# A nanobody interface with an archaeal histidine phosphatase family protein

The target was a histidine phosphatase family protein from Archaea, and the chain used may represent a single domain of it.

Target sequence: MKIYLVRHGQSEANKNNTTQGQIDSPLTEKGIEQAKAIANRLKLENIDLAYSSDLQRASKTAEEILKFHPKIRLNKIKELREMSKGKYEGMKHKHFYDELEKQNLLYCHFRPEGGENYSDRLPEIAKFYNTLPDKNILIVAHGGSIICSILHLLNVPIEEYRKYLSNNTSLTVINNKQIKILNCTEHLSKTL

The site combined helices and loops. It included a helical face bearing Y97 and E101, an adjoining loop from N104 to L106, a basic patch at R162 and K163, and a region around R7 where polar residues lay near the hydrophobic Y107, I147 and L165. The binder was a nanobody that met this site with its three complementarity-determining regions (CDRs) and part of its framework.

Starting nanobody sequence: QVQLVESGGGLVQAGGSLRLSCAASGFTFSDRIMHWYRQAPGKEREWVAAIYRRDGNTHYADSVKGRFTISRDNAKNTVYLQMNSLKPEDTAVYYCNVEEMPEDPDAGEYWGQGTQVTVSA

The predicted pose of the binder on its target:
């Protein structure tokens, strides 16, 4: 099984340093250009199945990619959504960090009020991946859910999450449970 | 531009001590969570310790807890790792790193060249 993991293009909340979680923030103009760049990079790849988060920043990025793969239907699913940030959704990142530090927890263990941590999400992610066939699969998702995907696929402890941080429209390729490419942005110009 | 420069590594006998330093520039150091990582030959980079923005907020990997102490000097934009009771298993290149949230717009990795620590039996 070969998996193409792509983080969505820049969203309005990314641009404004605002905690998004599951708020449906749209792509910026830069985010659309990033999506076109990753689409061009993947145009000659063999993709059999495609999934994205149902949040528009992810699904729109996936739709750009699939312009070059017209026979492939996009499956939009909730399991690939970003981590819920609960009460901090819509706030500046500083408020999230203030609470994280007050509780004196590593980021990966912190459950914001009304939200979730990695331990909460990993079972859902595992259920999704365990249903996938042995094919070439495109997955377009978010920073946190891509981390959970890699932690599950590689059976890596949650505390190692920082190894798998990703940039907007970066490409990670996993083949036979091995990372072949990690967080690659070679398709982006210097301004993107 | 973020720059991280590690120093203070060297050769030491088992049971010895070393103090690593990481000079940081290109960002507001006092606002950021800082980490130490290490990479032994032929192994993946592993997390060692974290120090948060507020006093006394530190975290350690189980393998180093009680032996290593992370600290910071915000006036010098420097993070430190005091390593005591060193073991041959601590032999690695040590890197400092600045915290990035998974949803940050540019979650790129900023790594220096690292500093070599070699612990002889």
């Amino acid at each position: 099984m070969k998996i193409y993991l792509v983080r969505h293009g820049q969203s309005e909340a990314n641009k404004n340093n605002t905690t998004q979680g599951q708020i449906d923030s749209p792509l910026t103009e830069k985010g659309i250009e990033q999506a076109k760049a990753i689409a061009n990079r993947l145009k000659l790849e063999n993709i059999d199945l495609a999934y994205s988060s149902d949040l528009q920043r992810a699904s729109k990025t996936a739709e750009e990619i699939l312009k070059f793969h017209p026979k492939i239907r996009l499956n939009k699913i909730k399991e690939l959504r970003e981590m819920s940030k609960g009460k901090y959704e819509g706030m500046k990142h500083k408020h999230f960090y203030d609470e994280l530090e007050k509780q004196n927890l590593l980021y990966c263990h912190f459950r914001p009020e009304g939200g979730e941590n990695y331990s909460d999400r990993l079972p859902e992610i595992a259920k999704f991946y365990n249903t996938l066939p042995d094919k070439n699969i495109l997955i377009v998702a978010h920073g946190g859910s891509i981390i959970c995907s890699i932690l599950h696929l590689l059976n890596v402890p949650i505390e190692e999450y920082r190894k798998y941080l990703s940039n907007n429209t970066s490409l990670t390729v996993i083949n036979n449970k091995q990372i072949k490419i990690l967080n690659c942005t070679e398709h982006l110009s210097k301004t993107l | 531009q973020v720059q991280l420069v590690e120093s203070g590594g060297g050769l030491v006998q088992a049971g010895g001590s070393l103090r690593l330093s990481c000079a940081a520039s290109g960002f507001t150091f006092s606002d950021r969570i800082m980490h130490w990582y290490r990479q032994a030959p032929g192994k993946e980079r592993e997390w060692v310790a974290a120090i948060y923005r507020r006093d006394g907020n530190t975290h350690y990997a189980d393998s180093v807890k009680g032996r290593f102490t992370i600290s910071r000097d915000n006036a010098k934009n420097t993070v430190y790792l005091q390593m005591n009771s060193l073991k041959p298993e601590d032999t690695a290149v040590y890197y400092c790193n600045v915290e990035e949230m998974p949803e940050d717009p540019d979650a790129g990795e900023y790594w220096g060249q690292g500093t070599q620590v070699t612990v002889s039996a």

Residues are numbered sequentially along each chain, without an antibody numbering scheme, and all replacements were in the nanobody. Every structure and outcome was computed, with an interface score from structure prediction standing in for any laboratory measurement. Each mutant was built on the running best and compared with it.

## CDR3 and the CDR2 flank

The first mutant, P105L in CDR3, was predicted to be tolerated, with little change in binding. Proline had rested against target N14. Leucine instead lay against target L165 and S166, while its backbone formed a hydrogen bond to target R7. One set of contacts seems to have compensated for the other, and proline was retained.

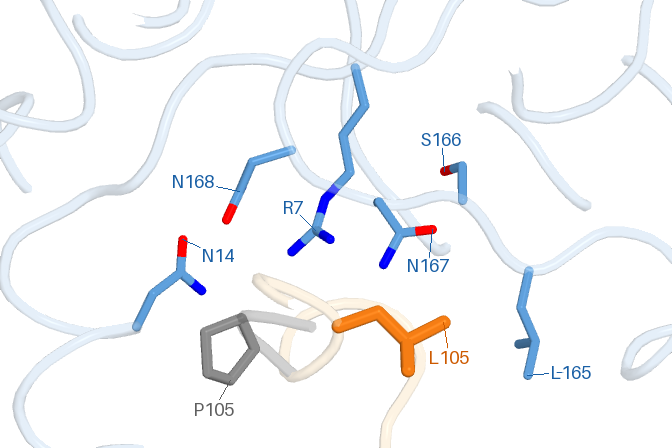
P105L is shown near target R7, N14, L165 and S166, with the old side chain in gray, the new one in orange and the target's residues in blue. Here and below, any dashes link polar atoms that lie close in one sampled model; the text goes by what most predictions agree on, which may be fewer bonds.

The combination of Y52N, N97R, D104Q and E109D was far inferior by the score, and the complex could not be modelled reliably. Binder Y52, in CDR2, had packed against target L100, E101 and L105 and hydrogen-bonded to the backbone of target L105 and L106. In CDR3, N97 had hydrogen-bonded to target R162, the backbone of D104 had engaged target R7, and E109 had no stable partner. An arginine placed beside target R162 may have been repelled, although no single replacement could be blamed.

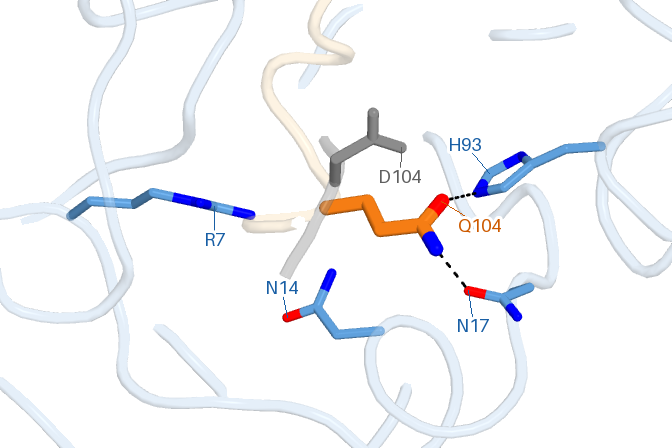
D104Q is shown with target R7, N14, N17 and H93.

A mutant carrying Y52R, N57E, V98I and D104V was predicted to bind much more weakly, and its placement was uncertain. It put charges into CDR2 where tyrosine had covered a partly hydrophobic surface and asparagine had touched target N104. It also introduced β-branched or bulkier side chains at CDR3 positions whose backbones had bonded to target R162 and R7. These effects could not be separated.

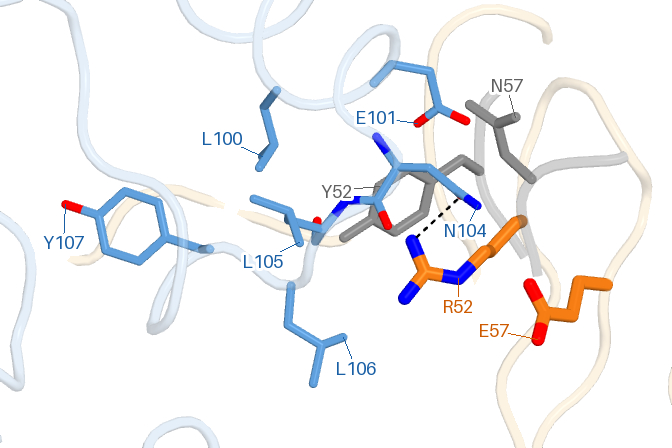
Y52R and N57E are shown beside target L100, E101 and the N104 to Y107 segment.

## CDR3 between target R162 and R7

E99K alone was predicted to be severely damaging. The glutamate had formed a salt bridge with target R162 and a hydrogen bond with target Y161. No dependable pose emerged with lysine, but the likely explanation was that a positive side chain now faced a positive arginine.

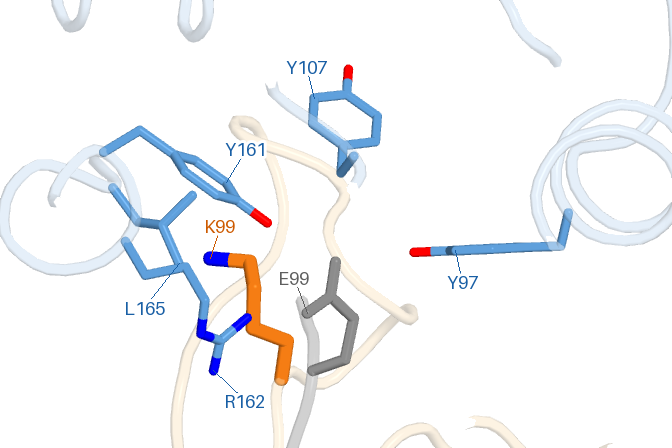
E99K, laid onto the earlier design's pose, is shown with target Y97, Y161 and R162.

Together, T58N, V98E, E100W and P102W were predicted to impair binding, and they left the docking unresolved. Binder T58 had made no lasting contact, E100 had only grazed the target, and V98 had bonded to target R162 through its backbone. Binder P102, however, had nestled among target Y107, G143, I147 and L165. Tryptophan may have been too large for that space, though it was never tested alone.

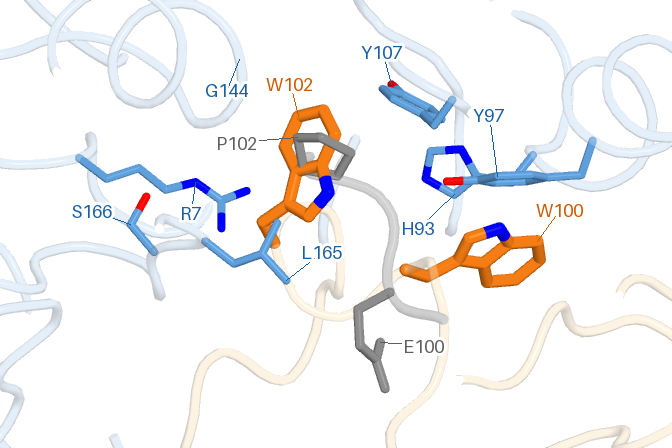
P102W and E100W are shown with target residues including Y97, Y107, G144 and L165.

The single replacement E103Y was inferior by the score and yielded no trustworthy pose. The glutamate had made a salt bridge with target K85, hydrogen-bonded to the backbone of target Q20 and packed against target T19, while its own backbone engaged target R7 and N14. A neutral aromatic ring was probably a poor substitute for a carboxylate in such polar surroundings.

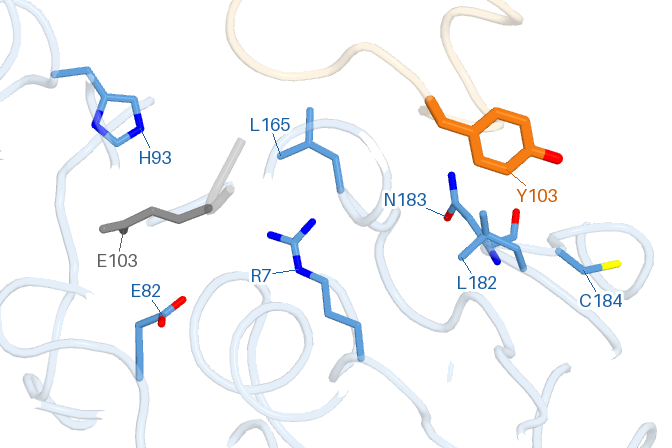
E103Y, laid onto the earlier design's pose, is shown with target residues including R7, E82, H93 and L165.

With Y52W, T58L, E99A and E103G, the nanobody was predicted to bind far more weakly and could not be placed with confidence. The mutant removed the carboxylates that had paired with target R162 and K85, enlarged the ring at position 52 and altered the noncontacting position 58. Losing both acids was a plausible cause, but an unproven one.

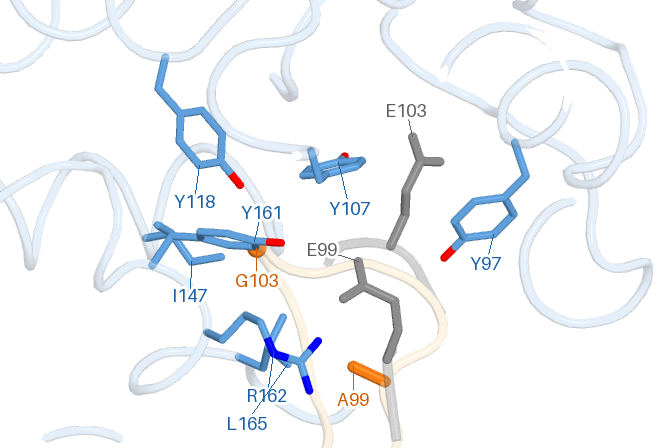
E103G and E99A, laid onto the earlier design's pose, are shown with target residues including Y97, Y107, Y161 and R162.

## CDR3 beside target L165 and N167

A107L was predicted to be neutral. The alanine backbone had hydrogen-bonded to target N167, whereas leucine found no consistent partner. Elsewhere, binder D104 gained a salt bridge with target R7 and took over packing against target N14 from P105, and binder E103 packed against target K85. These shifts may have offset the loss, and the starting design remained the running best.

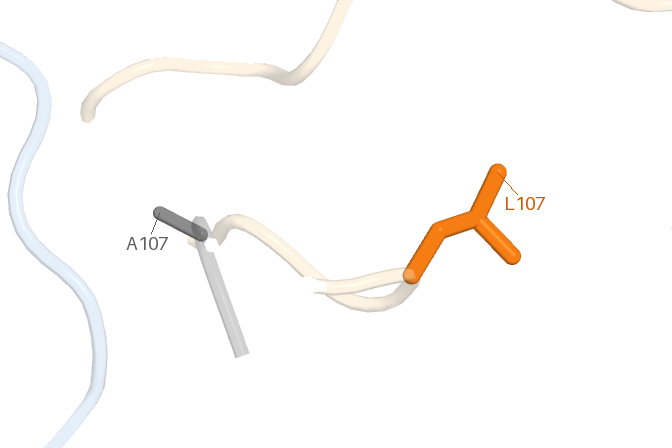
A107L is shown with the old binder laid onto the new pose and no target residue close enough to be drawn.

D106N was predicted to improve binding and became the running best. Aspartate and asparagine both only brushed target N167, but the neighbouring binder P105 gained a main-chain hydrogen bond with the backbone of target N168. Removing the charge with little change in shape may have let the loop settle against the target, which would make the benefit indirect.

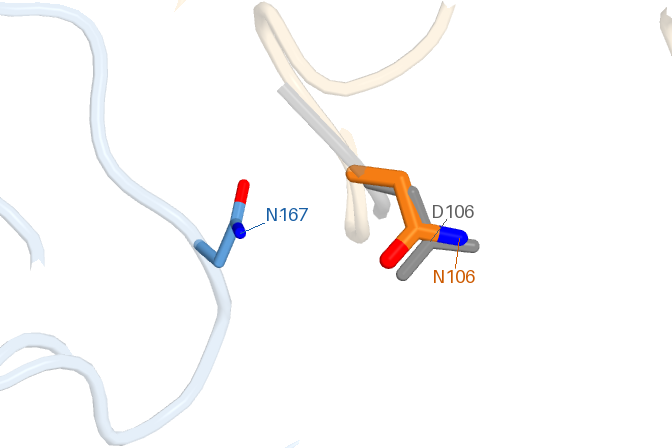
D106N is shown next to target N167.

On this background, P102V was far inferior by the score. Valine kept contact with target Y107 and L165 and reached target Y161, but lost G143 and I147. Binder M101 also lost its packing against target F96 and its backbone bond to target Y97, and binder I33 parted from target E101. Proline restricts backbone rotation, so its removal may have unsettled the loop in this sequence context.

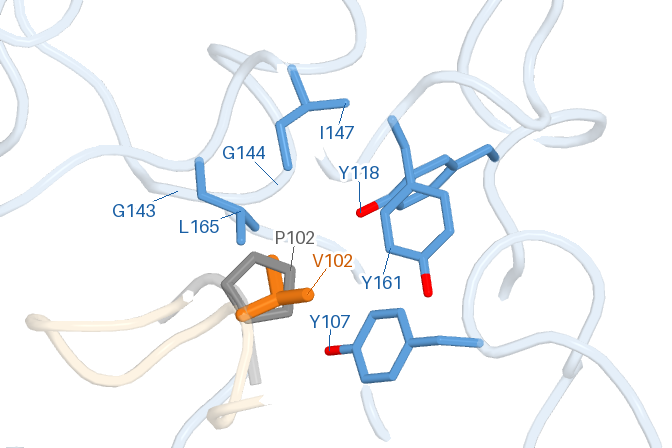
P102V is shown with target residues including Y107, G143, I147, Y161 and L165.

## CDR2 position 52 and the length of CDR3

Y52M was predicted to bind more tightly and was carried forward alongside D106N. Methionine gave up the tyrosine's hydrogen bonds to the target backbone, kept its packing against target L100 and E101, and touched target L106 in place of L105. A flexible, nonpolar side chain may have suited these leucines better. Binder G108 gained a backbone bond to target N167, while the salt bridge from binder E99 to target R162 disappeared, as did the I33 contact with target E101 and the M101 backbone bond to target Y97. The contacts therefore explained the gain only in part, and that salt bridge appeared dispensable here.

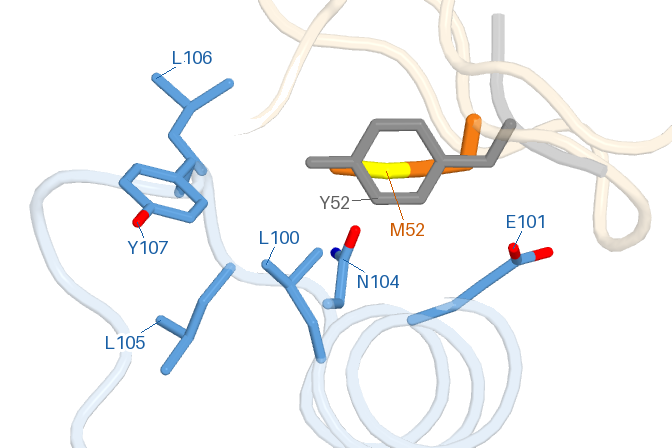
Y52M is shown with target residues including L100, E101, L105 and L106.

The set A50F, D104E, N106D and G108S was predicted to be highly damaging, with no reliable complex obtained. It added bulk at position 50, which had lightly touched target L106, and lengthened D104, which by then hydrogen-bonded to target H93 as well as R7. It also restored the less favorable aspartate at 106 and replaced the glycine whose backbone had reached target N167. Any of these could have contributed.

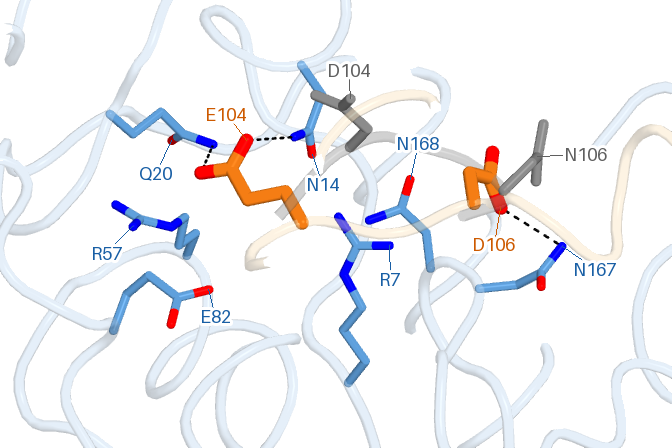
D104E and N106D are shown with target residues including R7, N14, N167 and N168.

P102V, now made in the presence of M52, was predicted to impair binding greatly. Valine contacted target Y107, G143 and I147 but lost L165. Binder E103 lost its packing against target T19 and D104 its bond to target H93, although framework R45 gained a backbone bond to target K163. As before, valine alone seemed to disturb its neighbours in the loop.

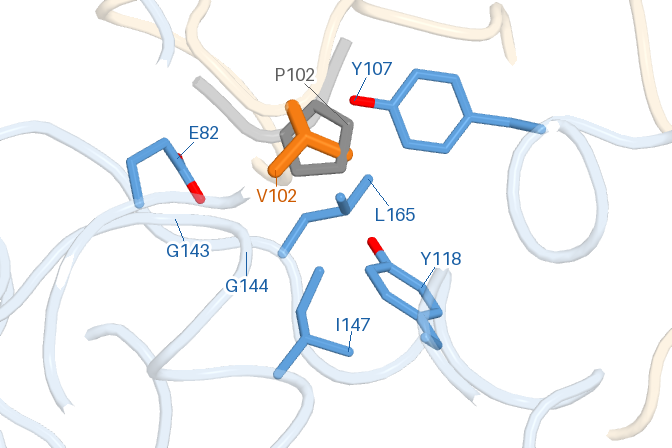
P102V is shown with target residues including Y107, G143, I147 and L165.

The mutant combining E100T, P102V, A107P and E109P was superior by the score, and all four replacements entered the running best. Where glutamate had barely reached the target, T100 hydrogen-bonded to target R162 through both its side chain and its backbone. V102 contacted target Y107, G143, I147 and L165 together. P107 gave up alanine's backbone bond to target N167 but lay along target L165, S166 and N167, and P109 also met target L165.

The framework contacts shifted too. Binder Y37 left target R162 and E44 lost its salt bridge with target K163, while the backbones of R45 and W47 bonded to target K163 and E160, respectively. In CDR2, H59 gained a bond to the backbone of target N104. Since valine at 102 had twice been unfavorable alone, its effect apparently depended on its companions. The new prolines may have supplied the rigidity it removed, but no replacement could be credited individually.

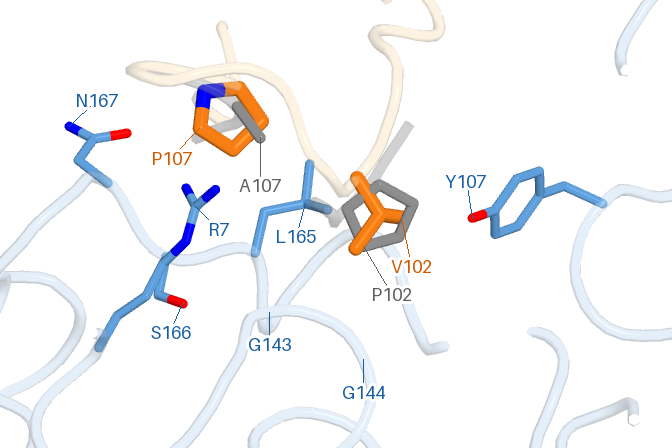
P102V and A107P are shown with target residues including Y107, G143, L165, S166 and N167.

## The CDR2 tip and the CDR3 turn

R53A was predicted to be tolerated, leaving binding about the same. Arginine had formed salt bridges with target D98 and E101, packed against target Y97 and E101, and bonded to the backbone of target Y97. Alanine kept only its backbone bond to target E101, against which binder I33 now packed. The salt bridges may have been worth little because water competes for surface charges. The running best kept its arginine.

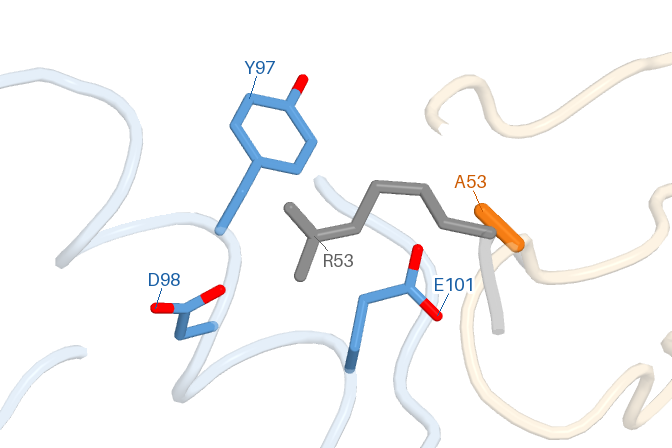
R53A is shown with target Y97, D98 and E101.

A mutant with N57D, V98I, P105K and N106V was predicted to bind more weakly and was not retained. Positions 57, 98 and 106 kept their contacts with target N104, R162 and N167, respectively. Lysine at 105 reached target Q10 but lost the backbone bond to target R7, and binder R54 lost its backbone bond to target E101. Binder I33 now touched target E101, and binder E103 packed against the like-charged target E82. The lost bonds and the added positive charge near target R7 may have mattered, but the cause was not isolated.

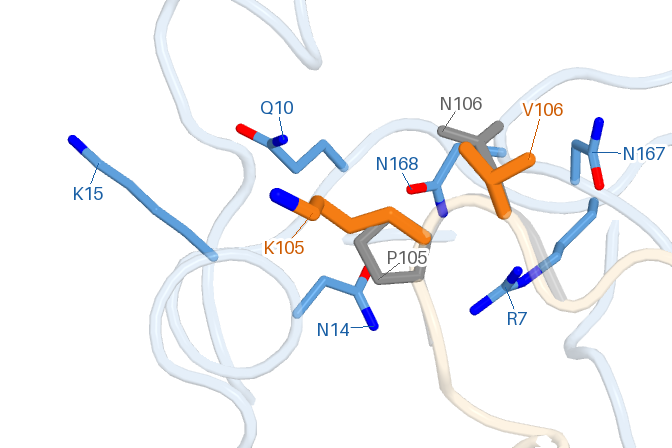
P105K and N106V are shown with target residues including R7, Q10, N14, N167 and N168.

## The interface as a whole

The best design overall carried Y52M, E100T, P102V, D106N, A107P and E109P. It was far superior to the starting nanobody by the score, and its interface was predicted with confidence.

Final nanobody sequence: QVQLVESGGGLVQAGGSLRLSCAASGFTFSDRIMHWYRQAPGKEREWVAAIMRRDGNTHYADSVKGRFTISRDNAKNTVYLQMNSLKPEDTAVYYCNVETMVEDPNPGPYWGQGTQVTVSA

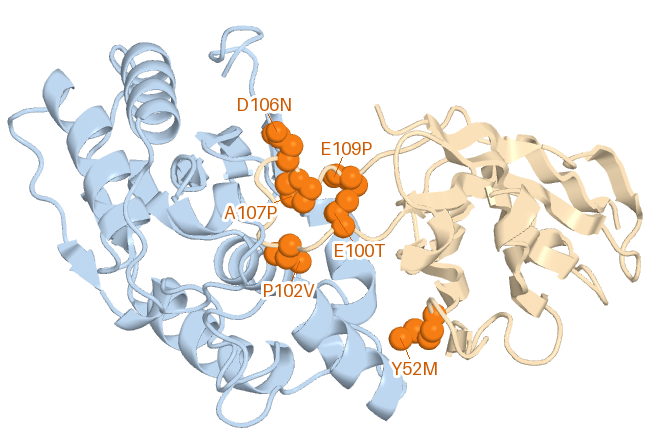
The whole final complex is shown with the target in pale blue, the binder in pale orange and the side chains that differ from the start as orange spheres.

The predictions favored an interface carried mainly by CDR3. Binder N97, E99 and T100, all neutral polar or acidic, surrounded target R162, and glutamate at 103 paired with target K85 while the adjacent backbone engaged target R7. Between these polar anchors, M101 covered target H93, F96, Y97 and Y107, and a compact nonpolar residue at 102 sat against target Y107, I147 and L165. Proline was the safer choice there, since valine scored well only alongside T100, P107 and P109. Neutral asparagine was preferred to aspartate at 106, and in CDR2 methionine was preferred to tyrosine at 52, whereas the arginine side chain at 53 was optional.

The predictions argued against a positive charge at 99, tyrosine in place of the acid at 103, and valine at 102 without accompanying changes to the loop. More tentatively, because the evidence came from combined replacements, they also disfavored arginine at 97, bulky aromatics at 100 and 102, and polar or charged residues at 52.